Side-chain changes in a minibinder against a bacterial HTH arsR-type domain-containing protein

The target was a bacterial HTH arsR-type domain-containing protein, with the sequence MKNLLKSLKALADGNRLRILRLLMDRPRCVCELQAALGVAQPTVSKHLSILEEAGWVDKERRGKNFIYYQLIEGIAPEDHRTTLLSLLRPWLLEDPELTALSRLAQDLNPEEIIRGAEKRRSGLCRECGAEITLNER

The starting binder, which served as the first baseline, was DRRYFSRMFRRILRLLQELLEIVEELEDNGADDEDAIRRAINRRYSRDGDAIYSFLLKIFRRR

Folding the sequences together gives this model.
Amino acid sequence: MKNLLKSLKALADGNRLRILRLLMDRPRCVCELQAALGVAQPTVSKHLSILEEAGWVDKERRGKNFIYYQLIEGIAPEDHRTTLLSLLRPWLLEDPELTALSRLAQDLNPEEIIRGAEKRRSGLCRECGAEITLNER
Amino acid sequence: DRRYFSRMFRRILRLLQELLEIVEELEDNGADDEDAIRRAINRRYSRDGDAIYSFLLKIFRRR
Repeated sequence: MKNLLKSLKALADGNRLRILRLLMDRPRCVCELQAALGVAQPTVSKHLSILEEAGWVDKERRGKNFIYYQLIEGIAPEDHRTTLLSLLRPWLLEDPELTALSRLAQDLNPEEIIRGAEKRRSGLCRECGAEITLNER
Repeated sequence: DRRYFSRMFRRILRLLQELLEIVEELEDNGADDEDAIRRAINRRYSRDGDAIYSFLLKIFRRR
């Protein structure tokens, strides 16, 4: 019962549902999520932390300096998260706003985002990487 | 924040919020039987009450 409440609380937010939807397509780094959602880096990192603590996403290191988030995998068929995803998945895939968001994010490339940010001396992609996920409050 | 939510997206959020409220009520009352679930759904006039009921029945009964 307490685990179900934590799982529901983590998903009852518009931006966290958008993140969940984007991760249904493929694993993504923080910079891709920030670019797709148009929200500040600390906000994306906070949402990812909430999703991770509730057991909805995992992170993994890819390449040299990228941390990717992905939907949790390998959960048991009887796990309440499996049942909840089965309920939500068709709705998330059919929603027009989330479909448009998925299309917007389809061609995002972390290396191109970082290259553009370094040219502008923006904190976007550097801070999206490890620093944002470690900069709690 | 200028978010344009589709009607379906709002429905998904409302479903999750109602699920959360119903589960909190059931836990507070120590109840998880079929009648308690149905009463909690009916009390809220939930638009997606059938989906909520089916979900909670699966969770509590472990088919």

All structures and binding effects described here came from computation, and none was measured.

When F5→Y was introduced into the baseline, predicted binding held steady. F5, in the binder's N-terminal loop, had rested against target R18, whereas tyrosine only grazed target E97. The contact between ring and arginine therefore seemed dispensable. The baseline was unchanged.

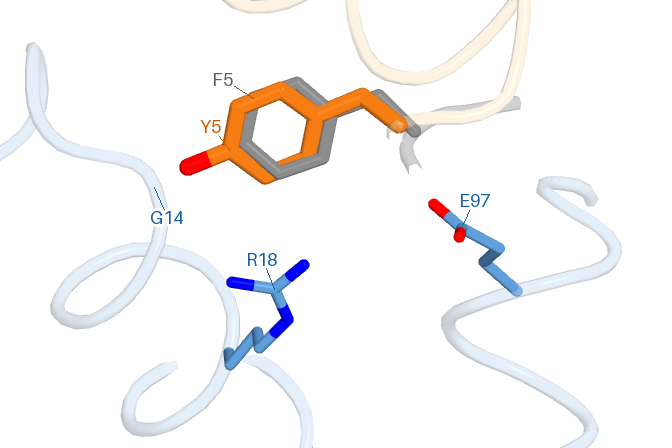
F5→Y near target G14, R18 and E97, with the old side chain gray, the new one orange and target residues blue. These views use one predicted model apiece and draw its polar contacts as dashes; some don't hold up in repeat predictions, and the text doesn't count them.

The variant I12→Y had far lower predicted affinity than the baseline. In the binder's first helix, I12 had fitted against target W91 and L92. Tyrosine kept only W91, and nearby binder S6 lost its backbone hydrogen bond to target E97. A large ring with a polar tip probably suited this hydrophobic site poorly.

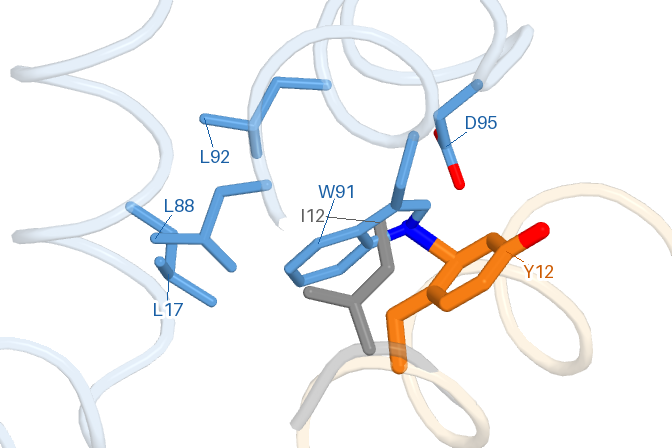
I12→Y with target L17, L88, W91, L92 and D95.

Applied to this binder, L19→A was predicted to be detrimental. Alanine still touched target L8, as leucine had, but binder L15, a helical turn away, lost target L87. A methyl group may have been too small to support the packing among these leucines.

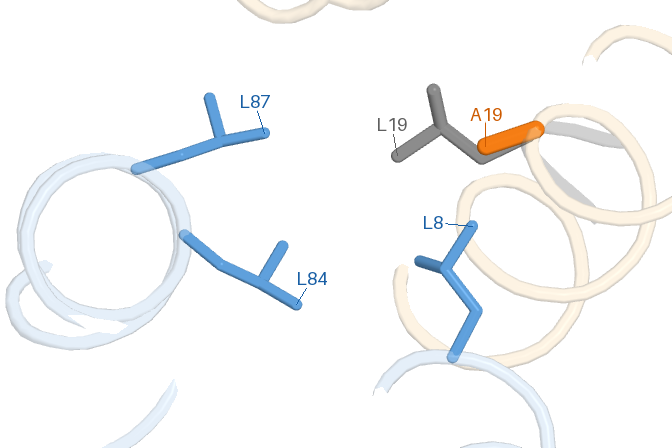
L19→A with target L8, L84 and L87.

Introducing R3→D, L19→Y and A51→I together brought a steep decline in predicted binding, and the binder could not be placed reliably on the target. Previously, loop residue R3 had lacked a steady partner, L19 had met target L8, and A51 in the third helix had brushed target L87. Crowding by tyrosine was plausible, but the effects could not be separated.

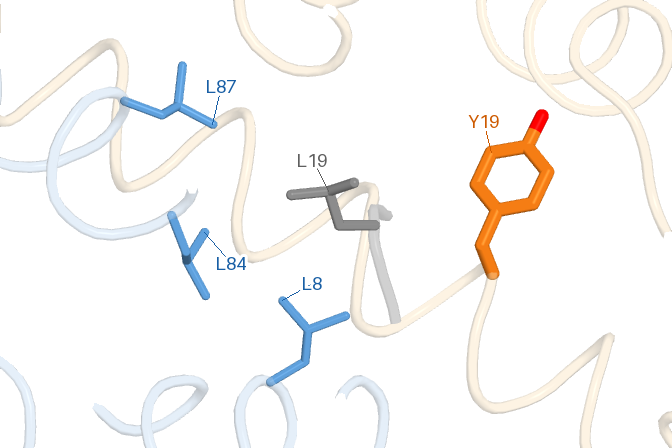
L19→Y with target L8, L84 and L87, the variant superimposed on the baseline pose.

In the presence of V23→M, predicted binding appeared diminished. Binder V23 had nestled among M1, L4, L5 and L8 at the target's N-terminus. Methionine retained all but L8, which suggested that a compact, branched side chain fitted better than a long, flexible one.

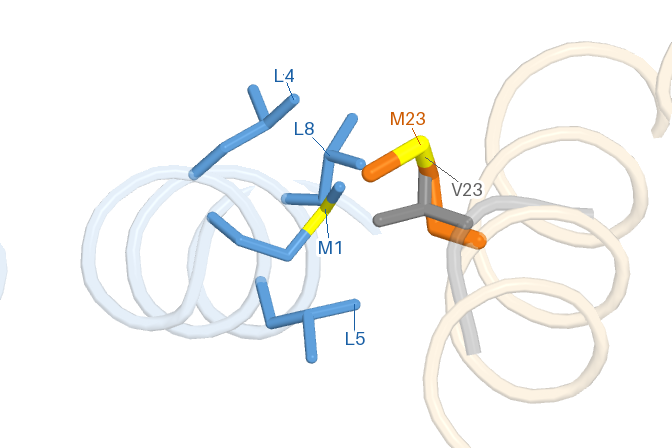
V23→M with target M1, L4, L5 and L8.

When F5→D was introduced, predicted binding stayed about level. Aspartate replaced the ring's contact with target R18 by a salt bridge, and the position gained a backbone hydrogen bond to target E97. Polar bonds in a loop may only repay the cost of displacing water, and the mutation was not kept.

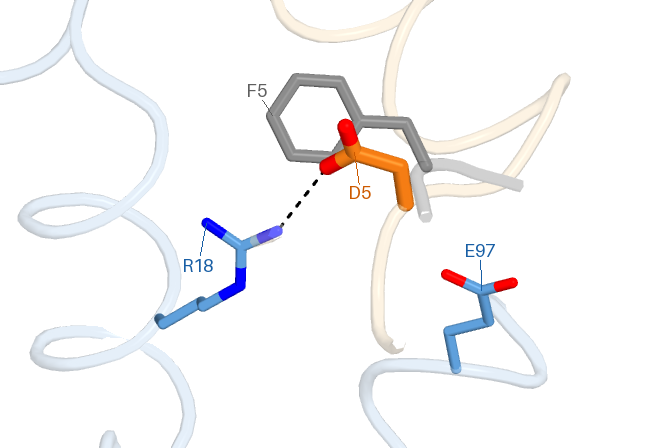
F5→D with target R18 and E97.

The variant L19→I roughly matched the baseline in predicted affinity. Isoleucine preserved the contact with target L8. Elsewhere, binder V23 lost L8 and binder F55 lost target L4, while binder R63 reached target M1. Unlike alanine, an aliphatic side chain of leucine's size seemed sufficient, though leucine stayed in the baseline.

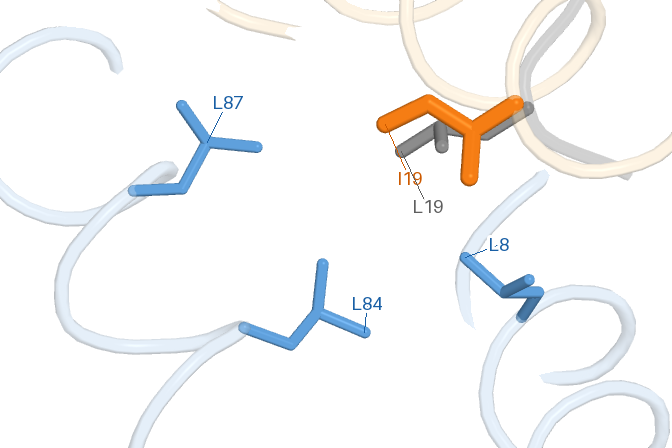
L19→I with target L8, L84 and L87.

The combination of L16→A, L19→I and L20→M was predicted to be highly detrimental, leaving no dependable model of the complex. Binder L16 had lain against target L11, A12, L17 and L88, and binder L20 against L5, L8 and K9. Because L19→I had been tolerated alone, suspicion fell on the other mutations. Alanine at 16 could have left a cavity, although it was not tested separately.

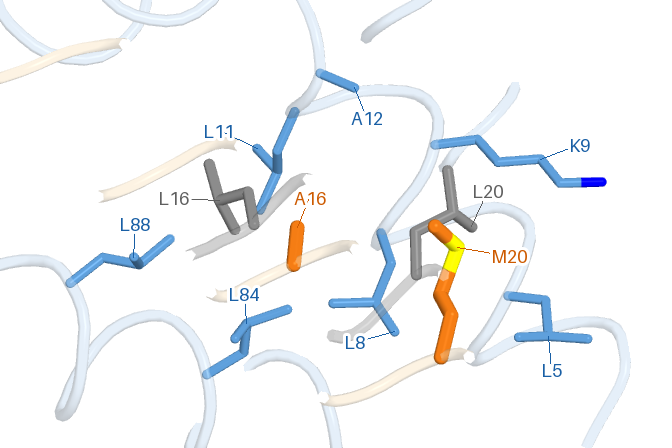
L20→M and L16→A with target L5, L8, K9, L11, A12, L84 and L88.

Introducing R11→L produced a sharp fall in predicted binding. Binder R11 had lain against target W91, which leucine scarcely reached. Binder I12, L15 and L16 also lost target L92, L87 and A12, respectively, despite new contacts at the target's N-terminus. Arginine can lay its long chain and flat, charged tip along an indole ring, and hydrophobicity alone apparently could not replace that fit.

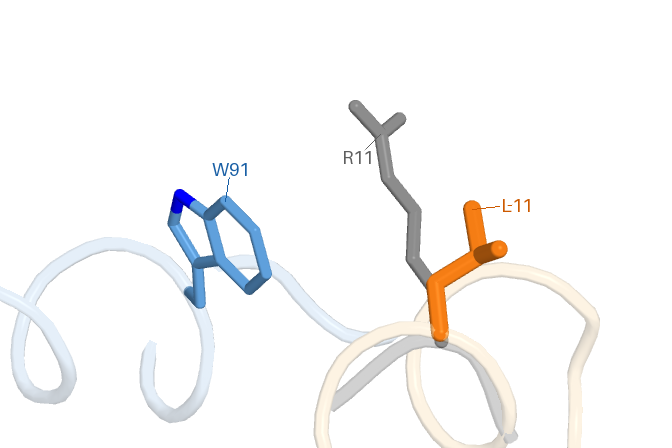
R11→L with target W91.

With L19→M, predicted binding appeared essentially unaffected, and the baseline stood. Methionine met target L8 as leucine had. Binder L15 lost target L87, just as in the alanine variant, so that loss alone could not explain alanine's penalty. Adequate nonpolar volume at 19 was the likelier requirement.

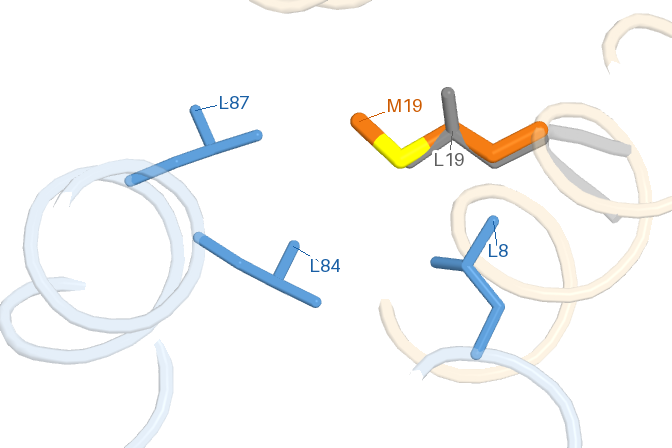
L19→M with target L8, L84 and L87.

When I12→E was introduced, predicted binding declined steeply. Glutamate still touched target W91 and L92, but it brought a negative charge close to target D95, and binder S6 lost its hydrogen bonds to D95 and E97. Repulsion probably added to the cost of burying a carboxylate. Together with the tyrosine result, this pointed to a site for a moderately sized, fully nonpolar residue.

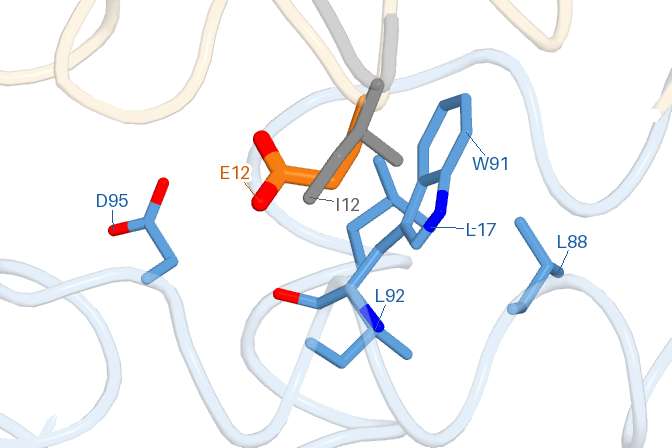
I12→E with target L17, L88, W91, L92 and D95.

The variant F9→H was comparable to the baseline in predicted affinity and was not adopted. Binder F9 had contacted target G14, L17, R18 and L98, with a backbone hydrogen bond to D95. Histidine gave up only L98 and added hydrogen bonds to E97 and the G14 backbone. Polar gains may have offset lost hydrophobic contact at this mixed site.

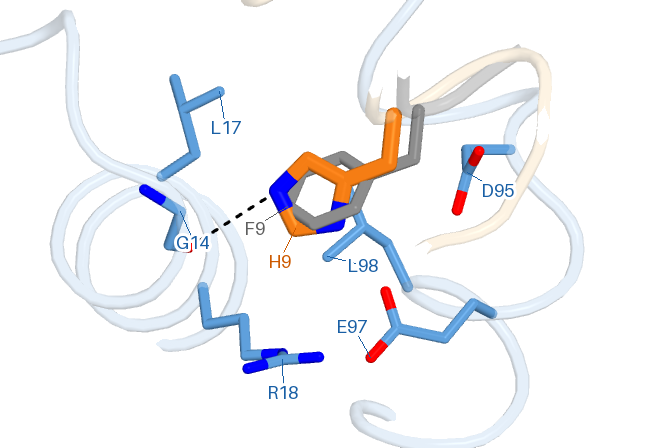
F9→H with target G14, L17, R18, D95, E97 and L98.

Applied together, R11→Y, L15→I and E27→D were predicted to harm binding. Tyrosine made no steady contact where arginine had met target W91, and isoleucine at 15 kept W91 but lost target L87. Aspartate at 27 retained target M1 and added L5 and a salt bridge with K2. The losses around W91 recalled R11→L and may have outweighed these gains, though no single mutation could be blamed.

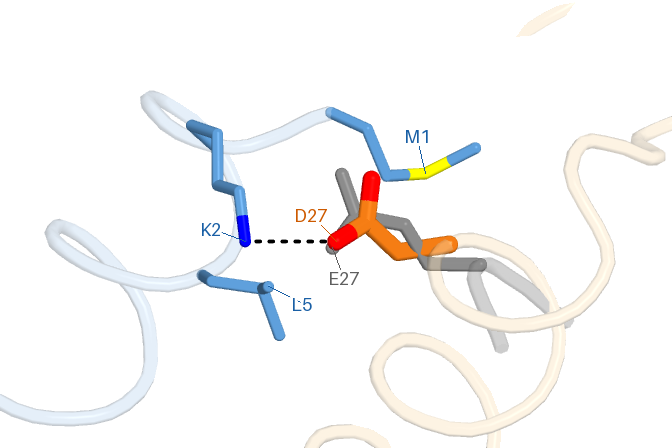
E27→D, in the combined variant, with target M1, K2 and L5.

Introducing E27→D alone gave no appreciable shift in predicted binding, so the baseline remained. Aspartate again touched target M1 and L5, where glutamate had touched only M1, but the salt bridge with K2 did not recur. The preceding decline thus more likely arose at binder position 11, position 15 or both.

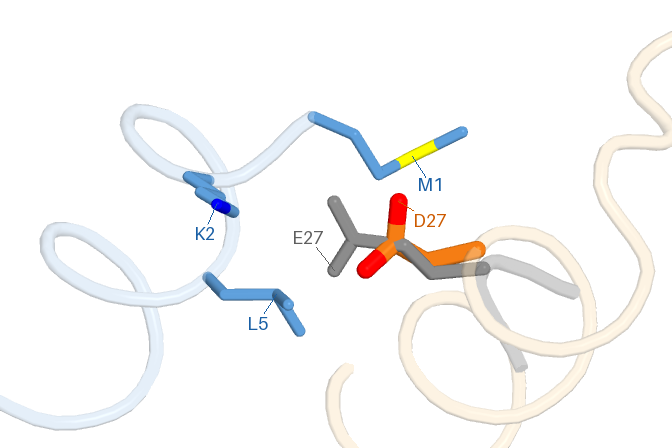
E27→D alone with target M1, K2 and L5.

In the presence of Y4→N, L16→F and L20→W, predicted binding appeared greatly diminished, and no trustworthy arrangement of the complex emerged. Binder Y4 had only skimmed target E97, whereas both leucines had sat closely against the target surface running from L5 to L17. Bulky rings there might have held the helices apart, but the individual contributions remained unknown.

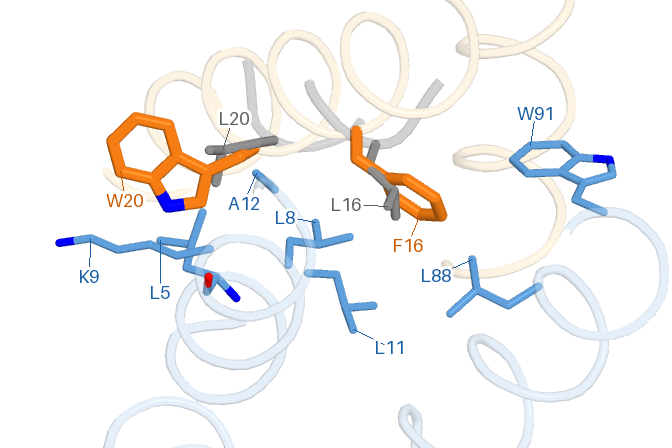
L16→F and L20→W with target L5, L8, K9, L11, A12, L88 and W91.

When F9→M, E18→D and I59→V were introduced together, predicted binding improved. Methionine kept target G14, L17 and L98 but gave up R18 and the backbone hydrogen bond to D95. Binder position 18 had no steady partner before or after, and valine at 59, in the third helix, kept target H80 while losing T83. Binder I12 gained target L17 and binder L13 gained A12, while binder L16 lost L88 and V23 lost L8. Flexible methionine may have let the helix settle differently, but the contacts did not clearly explain the gain or assign it to one mutation. All three were carried into the new baseline.

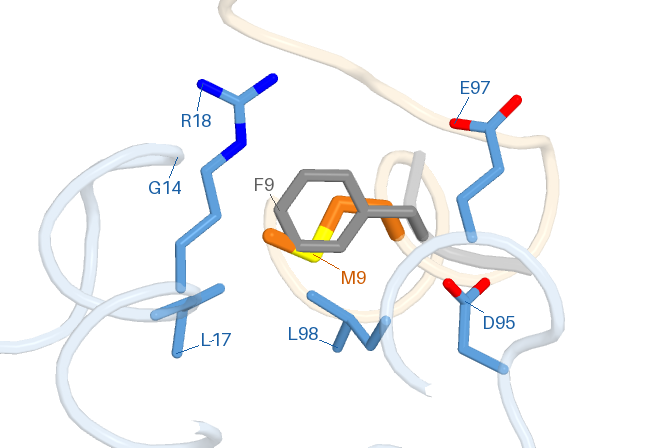
F9→M with target G14, L17, R18, D95, E97 and L98.

The variant A51→I had about the same predicted affinity as this baseline. Isoleucine reached target L87 and W91, where alanine had made only glancing contact with L87, but binder D48 lost W91. One contact seemed to have been traded for another, and alanine was retained.

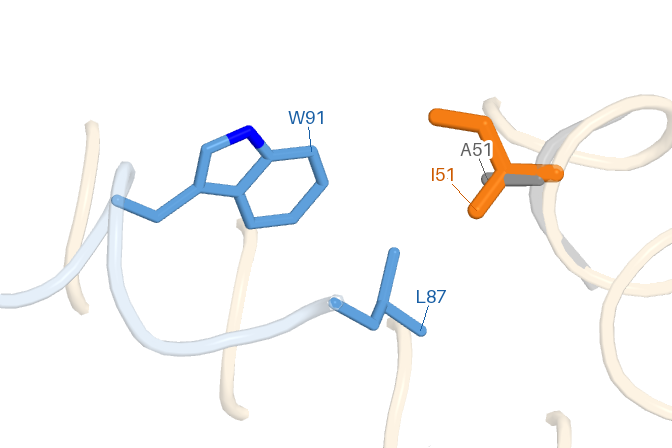
A51→I with target L87 and W91.

Applied to the baseline, L20→I was predicted to be beneficial. Isoleucine kept target L8 and K9 and released L5, while binder E24, a turn further along, formed a salt bridge with K9. Binder S6 lost contact with target E97, and binder L16 with target L17. Moving the branch closer to the backbone may have given the lysine room to pair with glutamate. This variant became the baseline.

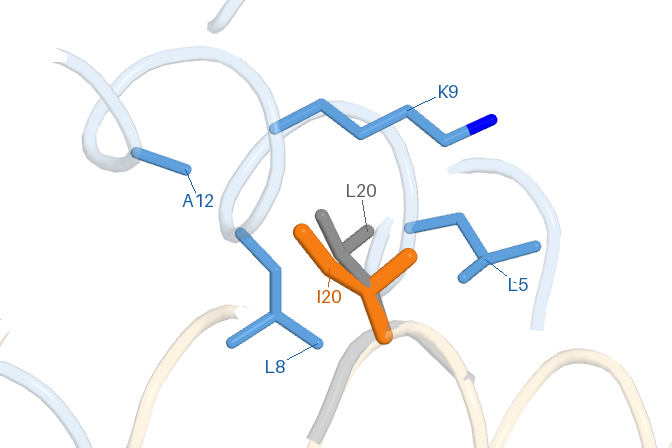
L20→I with target L5, L8, K9 and A12.

Introducing L13→N, L19→I and A31→M led to a decline in predicted binding. Binder L13 had covered target A12, D13 and L17, whereas asparagine merely brushed A12 and D13. Isoleucine at 19 kept target L8, and methionine at loop position 31 lost alanine's faint contact with target M1. In the N-terminal loop, a backbone hydrogen bond from binder Y4 to target R18 replaced the contact made by F5. Since L19→I had been neutral earlier, lost nonpolar cover at 13 was a plausible, unproven cause. The mutations were not kept.

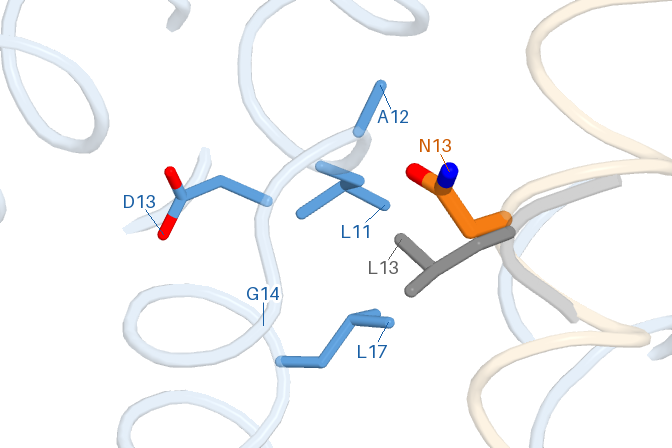
L13→N with target L11, A12, D13, G14 and L17.

The best design overall carried F9→M, E18→D, L20→I and I59→V. It had a confidently modelled interface and was predicted to bind better than the starting binder. Its sequence was DRRYFSRMMRRILRLLQDLIEIVEELEDNGADDEDAIRRAINRRYSRDGDAIYSFLLKVFRRR

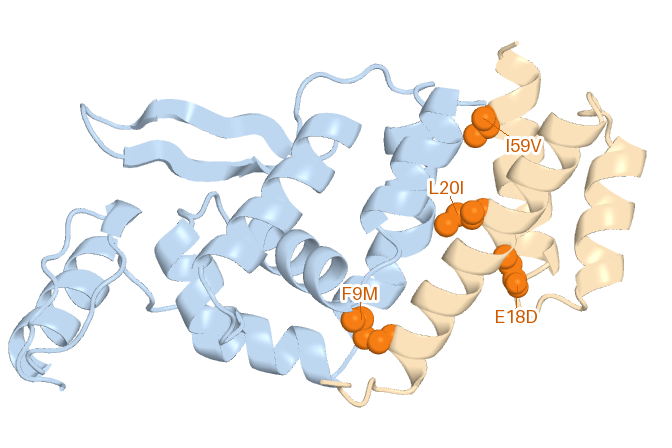
The complete complex, with the target pale blue, the binder pale orange and side chains that differ from the start shown as orange spheres.

For this target, the predictions favored a helix presenting a closely fitted, mostly aliphatic face. They favored isoleucine at binder position 12 against target L17, W91 and L92, arginine at 11 alongside W91, and compact valine at 23 against M1, L4 and L5. Position 19 accepted leucine, isoleucine or methionine against target L8. Isoleucine was preferred over leucine at 20, accompanied by a salt bridge from binder E24 to target K9. The leucines at 13, 15 and 16 appeared worth keeping, although they were changed only in combinations, and methionine at 9 likewise had support only as part of a group. Binder F55, V59 and F60 extended the interface over target L4, T83, L84, H80 and M1.

The predictions disfavored tyrosine at binder position 12 or an acid there beside target D95, as well as replacing R11, shrinking 19 to alanine or lengthening 23 to methionine. Variants with aromatic rings at 16 and 20, or at 19, also fared badly, though always alongside other changes. Extra polar bonds at 5 and 9 and added bulk at 51 brought no predicted gain, so the shape of the side chains along the first helix appeared to matter more than adding contacts at its edges.